# Designing a nanobody against ribonuclease P protein

The target is the ribonuclease P protein component from Pseudomonadota.

Target sequence: MSVSHTEGAGNNGELRPAGISIGRLRKRPEFQRVAKGRRYHAPGFTVQCAPRDDNETLARFGLTITRKVGTAVERNRIRRRLRAVLATSSDIPSKPGHDYVLVARREALYLPFPELIRDMQTAISGVGGKSRRKTPDKNPE

Starting nanobody, numbered sequentially along the chain: EVQLVESGGGLVQTGDSLRLSCAASGSNERFNTMAWFRQAPGKQRELVARVDFDGDTKYADFAKVRFTISRDTAKQTVYLQMSSLRPEDTAVYYCAVSKVIILYWGQGTQVTVSS

Folding the sequences together gives this model.
């Protein structure tokens, strides 16, 4: 128990900032599993989605950008743009305990950023299937 | 920056009830999911309950009957009502809230259930 301060209130008087976890897919088997799930096609990408069994609250996202989409510079720009949509947007209705993979298309290189956000919101909602049943807290339509 | 403040923990006896609260500040936007996790000494952190912004809930098996999660979106606060507490419920309870892929964690509140 020499390091109990990392598992509980070990160091009296020490302030700790809130922790942060980031939900990313990194391993090929994770991508392969999600590829077998549901799909939704948007102008700049296709969304694939599959549930997990691990009870995590975090939705996780992966990106697939093949070499035929563009040059290395172009692919890196697509990667940055799609990651920015995921990191900064608050209205994407991802489901907890689900994995998503974005399979990029070349159009993601130049579509306006607001369109990428809107398309992501639509695709995430649509790939969930019958999740558009009414909810008590939803206000819009 | 999002900040989370848990409260309501403490020392109680077997059979007692407690209500945990977690208030989020530093964001004007709604969170996708609000959740409670717990971690007992020597064990991995585990989900207790979560509620998404559509109101759908999920409970761990040990919590399904005895615990209730709720949220107050206007106050950006999530609650965990715990009933019929047992010594095995002794743990640090962590609030967690998410925006898309980012999950923010509170510092934790100790719950100790004595026999």
């Amino acid at each position: 128990m020499s390091v109990s301060h990392t598992e509980g209130a070990g160091n009296n008087g020490e302030l700790r900032p809130a922790g942060i976890s980031i939900g990313r897919l990194r391993k090929r088997p994770e991508f392969q599993r999600v590829a077998k799930g549901r799909r939704y096609h948007a102008p700049g990408f296709t969304v694939q989605c599959a549930p997990r069994d691990d009870n995590e609250t975090l939705a996780r996202f992966g990106l697939t950008i093949t070499r035929k989409v563009g040059t290395a510079v172009e692919r890196n720009r697509i990667r940055r743009r799609l990651r920015a949509v995921l990191a900064t947007s608050s209205d994407i209705p991802s489901k907890p305990g689900h994995d998503y993979v974005l399979v990029a298309r070349r159009e993601a290189l130049y579509l306006p950023f607001p369109e990428l956000i809107r398309d992501m919101q639509t695709a995430i909602s649509g790939v969930g299937g019958k999740s558009r049943r009414k909810t008590p807290d939803k206000n819009p339509e | 920056e999002v900040q989370l403040v848990e409260s309501g923990g403490g020392l109680v006896q077997t059979g007692d009830s407690l209500r945990l609260s977690c208030a989020a500040s530093g964001s004007n936007e709604r969170f996708n999911t609000m959740a409670w996790f717990r971690q007992a000494p020597g064990k991995q952190r585990e989900l207790v309950a979560r509620v998404d912004f559509d109101g759908d809930t999920k409970y761990a098996d040990f919590a399904k009957v005895r615990f209730t999660i709720s949220r107050d979106t206007a106050k950006q606060t999530v609650y965990l009502q715990m009933s019929s507490l047992r010594p095995e419920d002794t743990a640090v309870y962590y609030c967690a809230v998410s925006k898309v892929i980012i999950l923010y964690w509170g510092q934790g509140t100790q719950v100790t259930v004595s026999s």

All structures and binding outcomes here are computed predictions, untested by experiment.

## CDR3 and the loops beside it

Problem: The binder's Phe53 rests on target Pro93, while its Leu103 touches target Leu58 and pairs backbones with Ser21. What happens with tryptophan in place of Phe53 and valine in place of Leu103?

Solution: The mutant ranks worse and has no reliable pose. Either added bulk at 53 or a shorter, beta-branched side chain at 103 could be responsible.

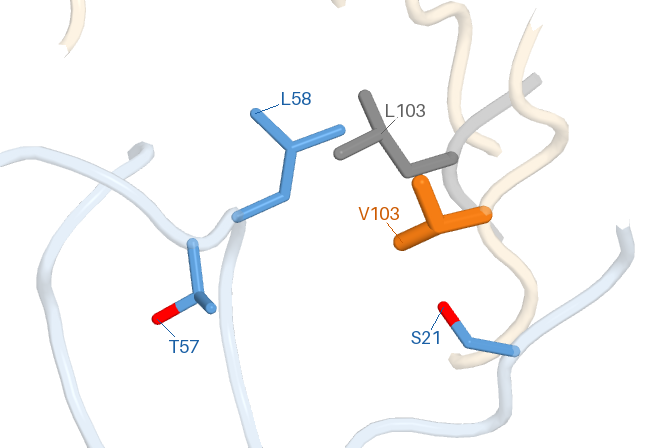
Valine in place of Leu103 near target Ser21, Thr57 and Leu58, with the old side chain gray, the new one orange and target residues blue. Dashes in these pictures mark polar contacts in a single prediction; the discussion ignores those that don't recur across predictions.

Problem: Binder Arg30 only grazes target Ser90. How does tyrosine in place of Arg30 fare alongside isoleucine in place of Leu103, the Leu58 contact?

Solution: Predicted binding is reduced, and the placement is uncertain. Both mutants with a beta-branched residue at 103 lose, suggesting a poor fit, though neither isolates that edit.

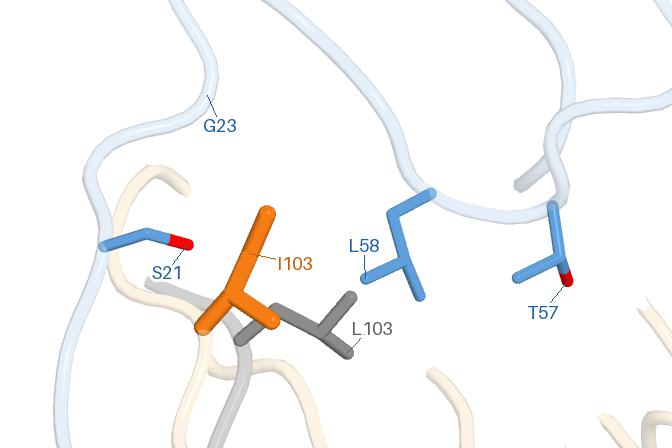
Isoleucine in place of Leu103, with target Ser21, Gly23, Thr57 and Leu58.

Problem: Binder Asp54 brushes target Pro136 and Lys138, and Phe53 covers Pro93. What about leucine in place of Phe53 and phenylalanine in place of Asp54?

Solution: This pair ranks worse, without a dependable pose, so the starting design stays. Losing a ring against proline or exposing a greasy side chain may contribute.

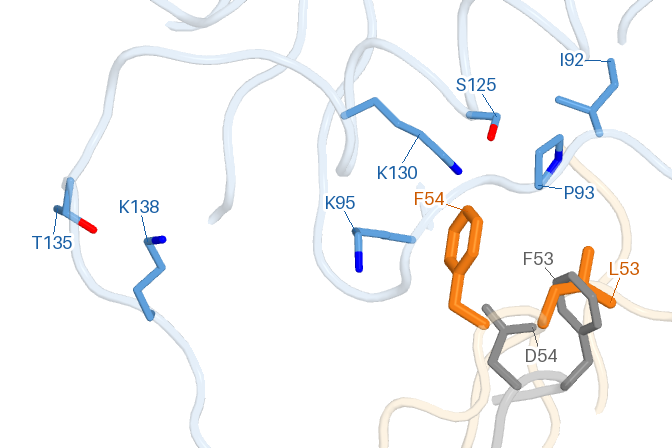
Leucine in place of Phe53 and phenylalanine in place of Asp54, with target residues including Pro93, Lys95 and Lys138.

## The patch around target Phe61

Problem: Binder Ile101 lies against target Phe61 and Leu86 and shares a backbone hydrogen bond with Gly23. What follows from aspartate in place of Ile101, plus tyrosine in place of Phe53 beside target Pro93?

Solution: Predicted binding is greatly improved, and both edits enter the running best. The pose shifts: Asp101 keeps Gly23 and Phe61 but leaves Leu86, and Tyr53 has no steady contact. Binder Val100 gains a backbone hydrogen bond to target Ser94, and Leu103 reaches target Thr57. The edited residues' contacts don't explain the gain, which may come from this repositioning.

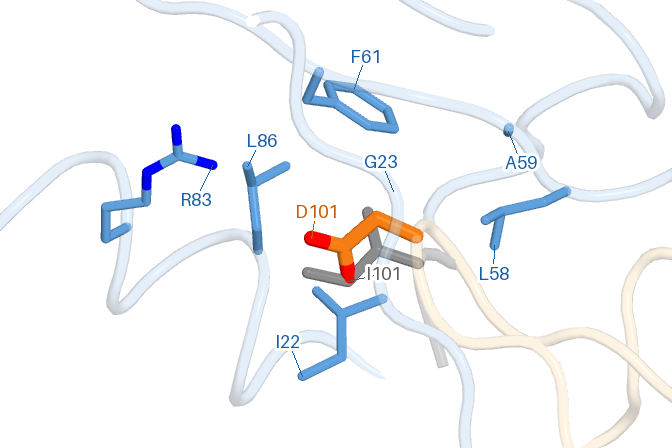
Aspartate in place of Ile101, with target residues including Gly23, Phe61, Arg83 and Leu86.

Problem: Binder Asp101 touches target Phe61, and Leu103 touches Thr57 and Leu58. How do tyrosine in place of Asp101 and glutamine in place of Leu103 compare?

Solution: The mutant ranks better and becomes the running best. Tyr101 packs against target Ile22, Gly23, Phe61 and Leu86, while Gln103 hydrogen-bonds to Thr57 and the Leu58 backbone. Both keep their backbone pairing. As the pose moves, binder Arg45 forms a salt bridge with target Glu56, and Arg50 loses its bond to that residue's backbone. A ring plausibly suits the hydrophobic patch and an amide the polar groups nearby, but the credit cannot be divided.

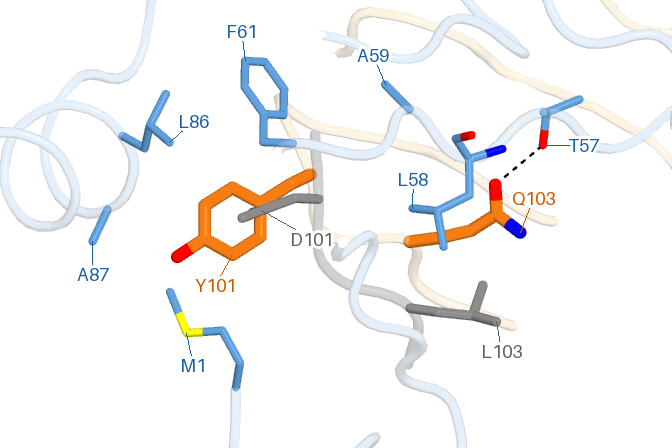
Tyrosine in place of Asp101 and glutamine in place of Leu103, with target residues including Thr57, Leu58, Phe61 and Leu86.

## Along the target's Ile20 to Gly23 strand

Problem: Binder Gln103 bonds to target Ser21, Thr57 and Leu58, while Arg30 skims Ser90. What do arginine in place of Gln103 and isoleucine in place of Arg30 do?

Solution: They are predicted to impair binding severely. Ile30 remains peripheral. Arg103 gains a salt bridge with target Glu56 but loses the Leu58 backbone bond. In the shifted pose, binder Thr33 and Phe37 leave target Thr57, and Asn32 loses the Ser94 backbone. These losses probably outweigh the new charge pair.

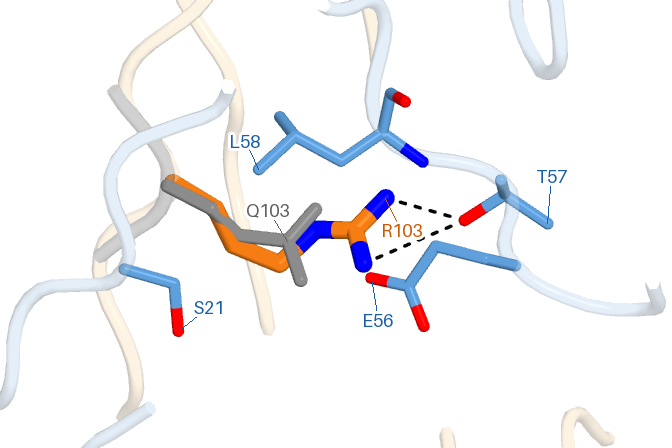
Arginine in place of Gln103 near target Ser21, Glu56, Thr57 and Leu58, with the old binder laid onto the new pose.

Problem: Binder Tyr101 covers the target's Phe61 patch, and Tyr104 leans on Ile20. What is the effect of phenylalanine in place of Tyr101 and alanine in place of Tyr104?

Solution: The mutant ranks far worse, with no trustworthy pose. Alanine removes the ring that covered target Ile20, a likely cost, although the missing hydroxyl at 101 may also matter.

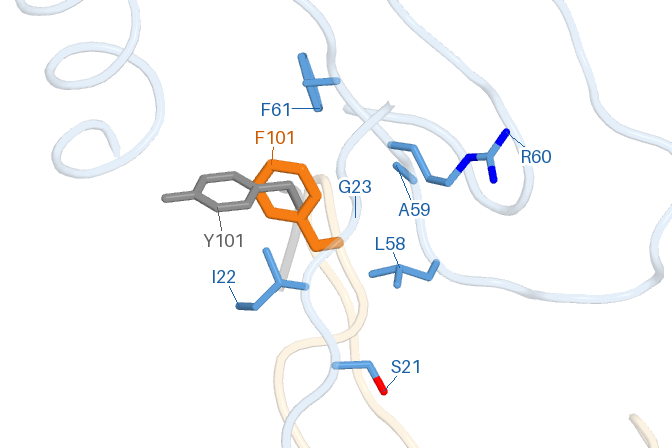
Phenylalanine in place of Tyr101, laid onto the earlier pose near target residues including Ile22, Gly23 and Phe61.

Problem: Binder Arg50 lies across target Thr57 and Pro96, and Tyr101 reaches from Ile22 to Leu86. What about isoleucine in place of Arg50 and tryptophan in place of Tyr101?

Solution: Predicted binding is sharply reduced, and no convincing complex emerges. Tryptophan may crowd the patch, or isoleucine may lack arginine's reach.

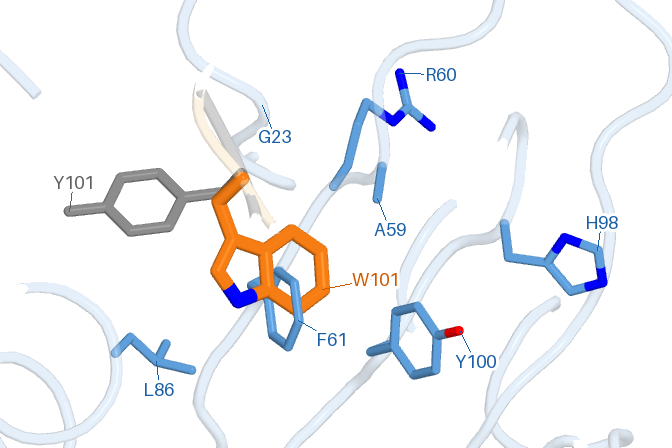
Tryptophan in place of Tyr101, laid onto the earlier pose near target residues including Gly23, Phe61 and Leu86.

Problem: Binder Asp56 barely meets target Arg132, while Tyr104 packs against Ile20. How do asparagine in place of Asp56 and asparagine in place of Tyr104 fare?

Solution: This mutant ranks far worse and cannot be placed confidently. Both replacements of Tyr104 accompany large losses, hinting that target Ile20 needs a substantial hydrophobic partner.

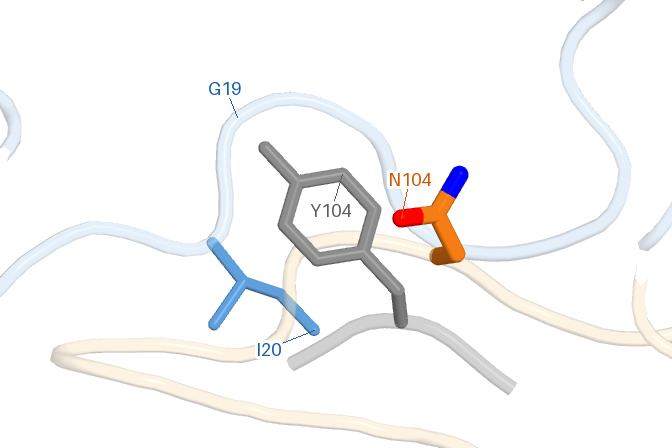
Asparagine in place of Tyr104, with target Gly19 and Ile20.

## The target loops around Thr57 and Pro93

Problem: Binder Lys58 hydrogen-bonds to target Asn55, and Lys99 to the Ser90 backbone. What happens with asparagine in place of Lys58 and leucine in place of Lys99?

Solution: Predicted binding is much reduced, leaving the pose unresolved. Asparagine may be too short to reach its partner, and leucine's side chain cannot donate a hydrogen bond.

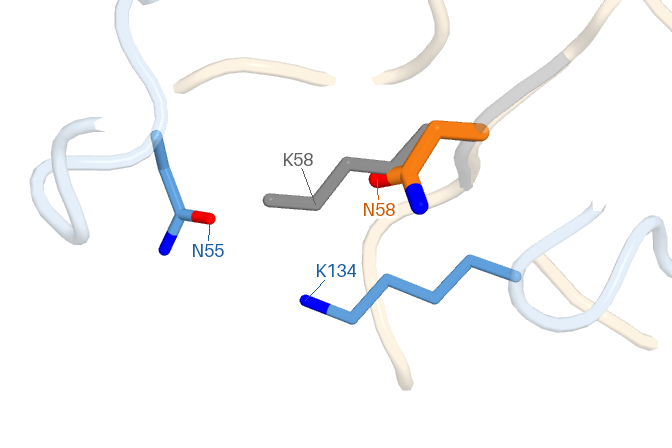
Asparagine in place of Lys58, laid onto the earlier pose near target Asn55 and Lys134.

Problem: Binder Ser98 lightly touches target Thr57 and Leu58, both hydrogen-bond partners of Gln103. What comes of phenylalanine in place of Ser98 and lysine in place of Gln103?

Solution: The pair ranks far worse. Phe98 packs against both residues, but Lys103 bonds to neither. The binder shifts, its N-terminus meeting target Pro17 and Ala18 and its Arg50 bonding to Thr57, while Thr33 and Phe37 lose their packing. Arginine at 103 accompanied a similar loss, so long positive side chains may unsettle this region.

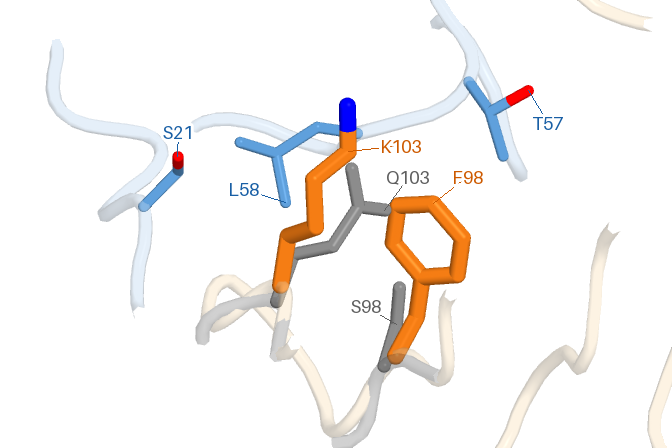
Phenylalanine in place of Ser98 and lysine in place of Gln103 near target Ser21, Thr57 and Leu58, with the old binder laid onto the new pose.

Problem: Binder Asn32 hydrogen-bonds to target Ile92 and Ser94, and Thr33 sits against Thr57 and Pro96. What about threonine in place of Asn32 and tyrosine in place of Thr33?

Solution: These edits are predicted to impair binding heavily. Thr32 loses the hydrogen bonds. Tyr33 adds contact with target Leu58, but binder Gln103 stops bonding to Thr57 and Leu58. The extra packing apparently cannot replace those polar contacts.

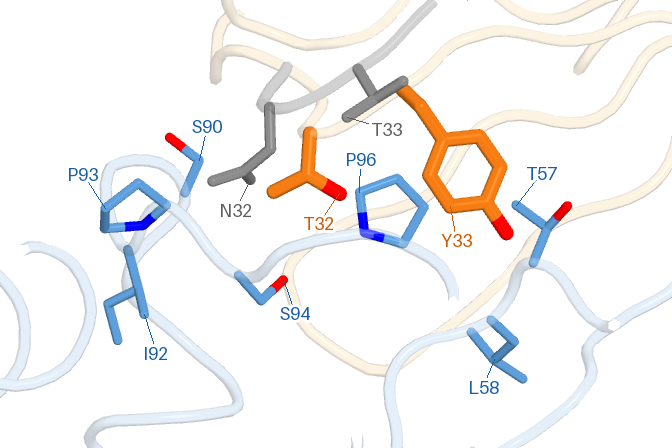
Threonine in place of Asn32 and tyrosine in place of Thr33, with target residues including Thr57, Leu58, Ile92 and Ser94.

Problem: In the running best, Tyr53 now rests on target Pro93, and Asp54 grazes Lys95. How do glutamine in place of Tyr53 and proline in place of Asp54 compare?

Solution: They rank far worse. Neither holds a steady contact, and the shifted binder loses the bonds from Asn32 and Gln103 to the target's Ser94 and Leu58 backbones. Proline may distort CDR2, or the ring may be missed.

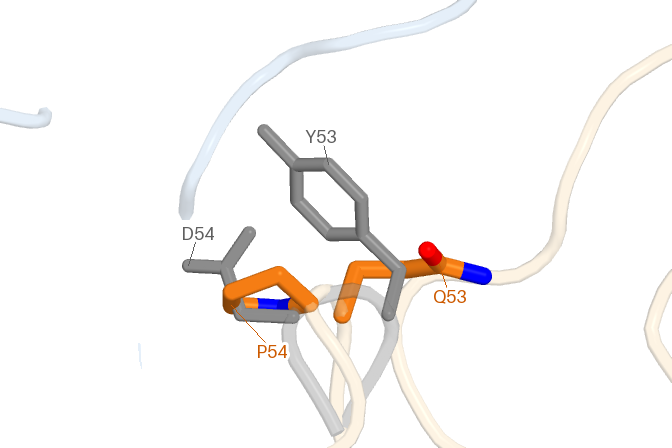
Glutamine in place of Tyr53 and proline in place of Asp54, with the old binder laid onto the new pose and no target residue close enough to draw.

Problem: Binder Tyr53 touches target Pro93, whereas Tyr59 has no lasting contact. What follows from glutamate in place of Tyr53 and lysine in place of Tyr59?

Solution: Predicted binding is greatly reduced, with no credible pose. Glutamate is probably a poor partner for proline, though the edit at 59 could affect the binder's own structure.

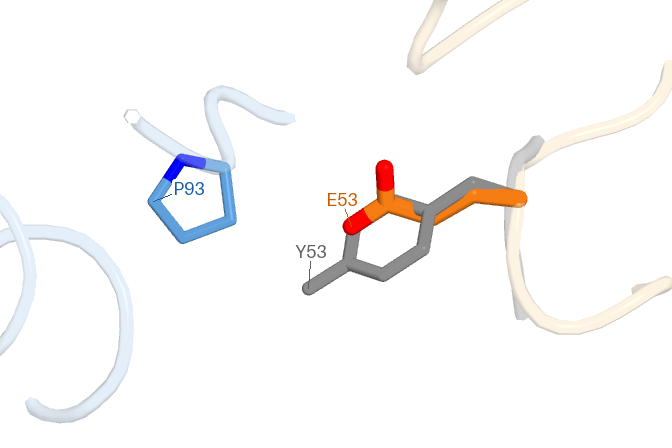
Glutamate in place of Tyr53, laid onto the earlier pose near target Pro93.

## CDR1 and CDR3 together

Problem: Binder Glu29 packs against target Ser90, and Ile102 against Ile22. What do serine in place of Glu29 and threonine in place of Ile102 do?

Solution: Predicted binding is improved, and both edits join the running best. Thr102 still touches target Ile22, while Ser29 barely reaches Ser90. The pose shifts, costing Tyr101 its packing on target Gly23, and Asn32 and Gln103 their bonds to the target's Ser94 and Leu58 backbones. The contacts do not explain the improvement.

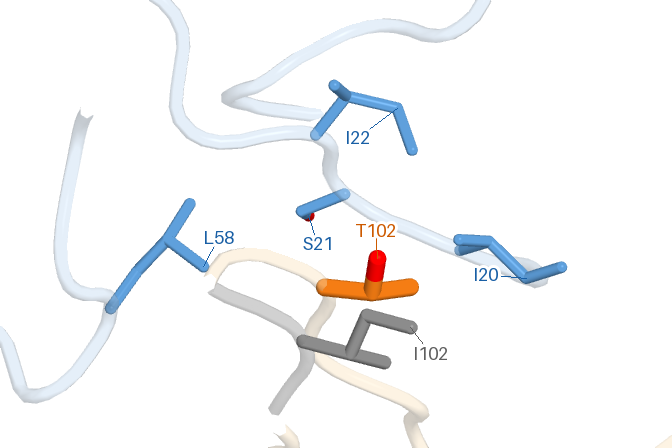
Threonine in place of Ile102, with target Ile20, Ser21, Ile22 and Leu58.

Problem: Binder Thr33 contacts target Thr57 and Pro96, and Ser98 just brushes Thr57. How do asparagine in place of Thr33 and proline in place of Ser98 fare?

Solution: The mutant ranks far worse and lacks a reliable pose. Proline may bend the base of CDR3, or asparagine may pack less snugly than threonine.

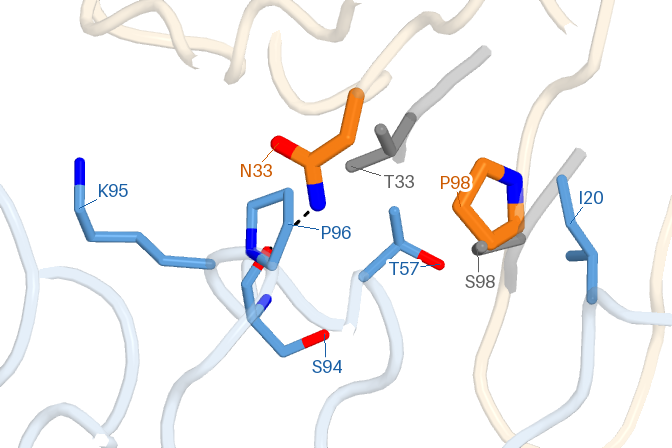
Asparagine in place of Thr33 and proline in place of Ser98, with target residues including Thr57, Ser94 and Pro96.

## What this target wants

The overall best carries Ser29, Tyr53, Tyr101, Thr102 and Gln103. It ranks far better than the start and has a confidently predicted interface.

Final sequence: EVQLVESGGGLVQTGDSLRLSCAASGSNSRFNTMAWFRQAPGKQRELVARVDYDGDTKYADFAKVRFTISRDTAKQTVYLQMSSLRPEDTAVYYCAVSKVYTQYWGQGTQVTVSS

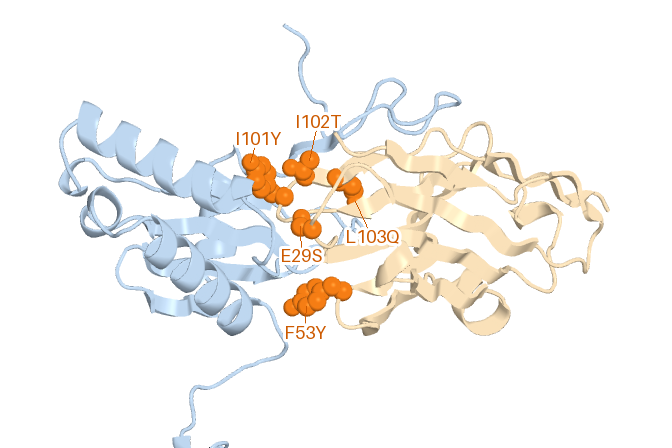
The final complex, with the target pale blue, the binder pale orange and side chains that differ from the start as orange spheres.

The predictions favor a binder that pairs backbones with the target's edge, with Tyr101, Gln103 and Trp105 meeting target Gly23, Ser21 and Gly19. They favor tyrosine at 101 over the target's Ile22, Phe61 and Leu86 patch, with Val100 alongside, and a ring at 104 against Ile20. A neutral amide suits 103, where it bonds to target Thr57, and threonine suffices at 102.

Around the target's loops, the favored binder keeps Asn32 bonding to Ile92 and Ser94, compact Thr33 and long Arg50 against Thr57 and Pro96, and Tyr53 on Pro93. Its Arg45 and Lys58 supply polar partners for target Glu56 and Asn55.

The predictions disfavor beta-branched or positive residues at 103, small residues at 104, bulk at 33 or 98, proline at 54 or 98, and nonaromatic residues or tryptophan at 53. Every edit was tested with a partner, so these preferences remain inferences.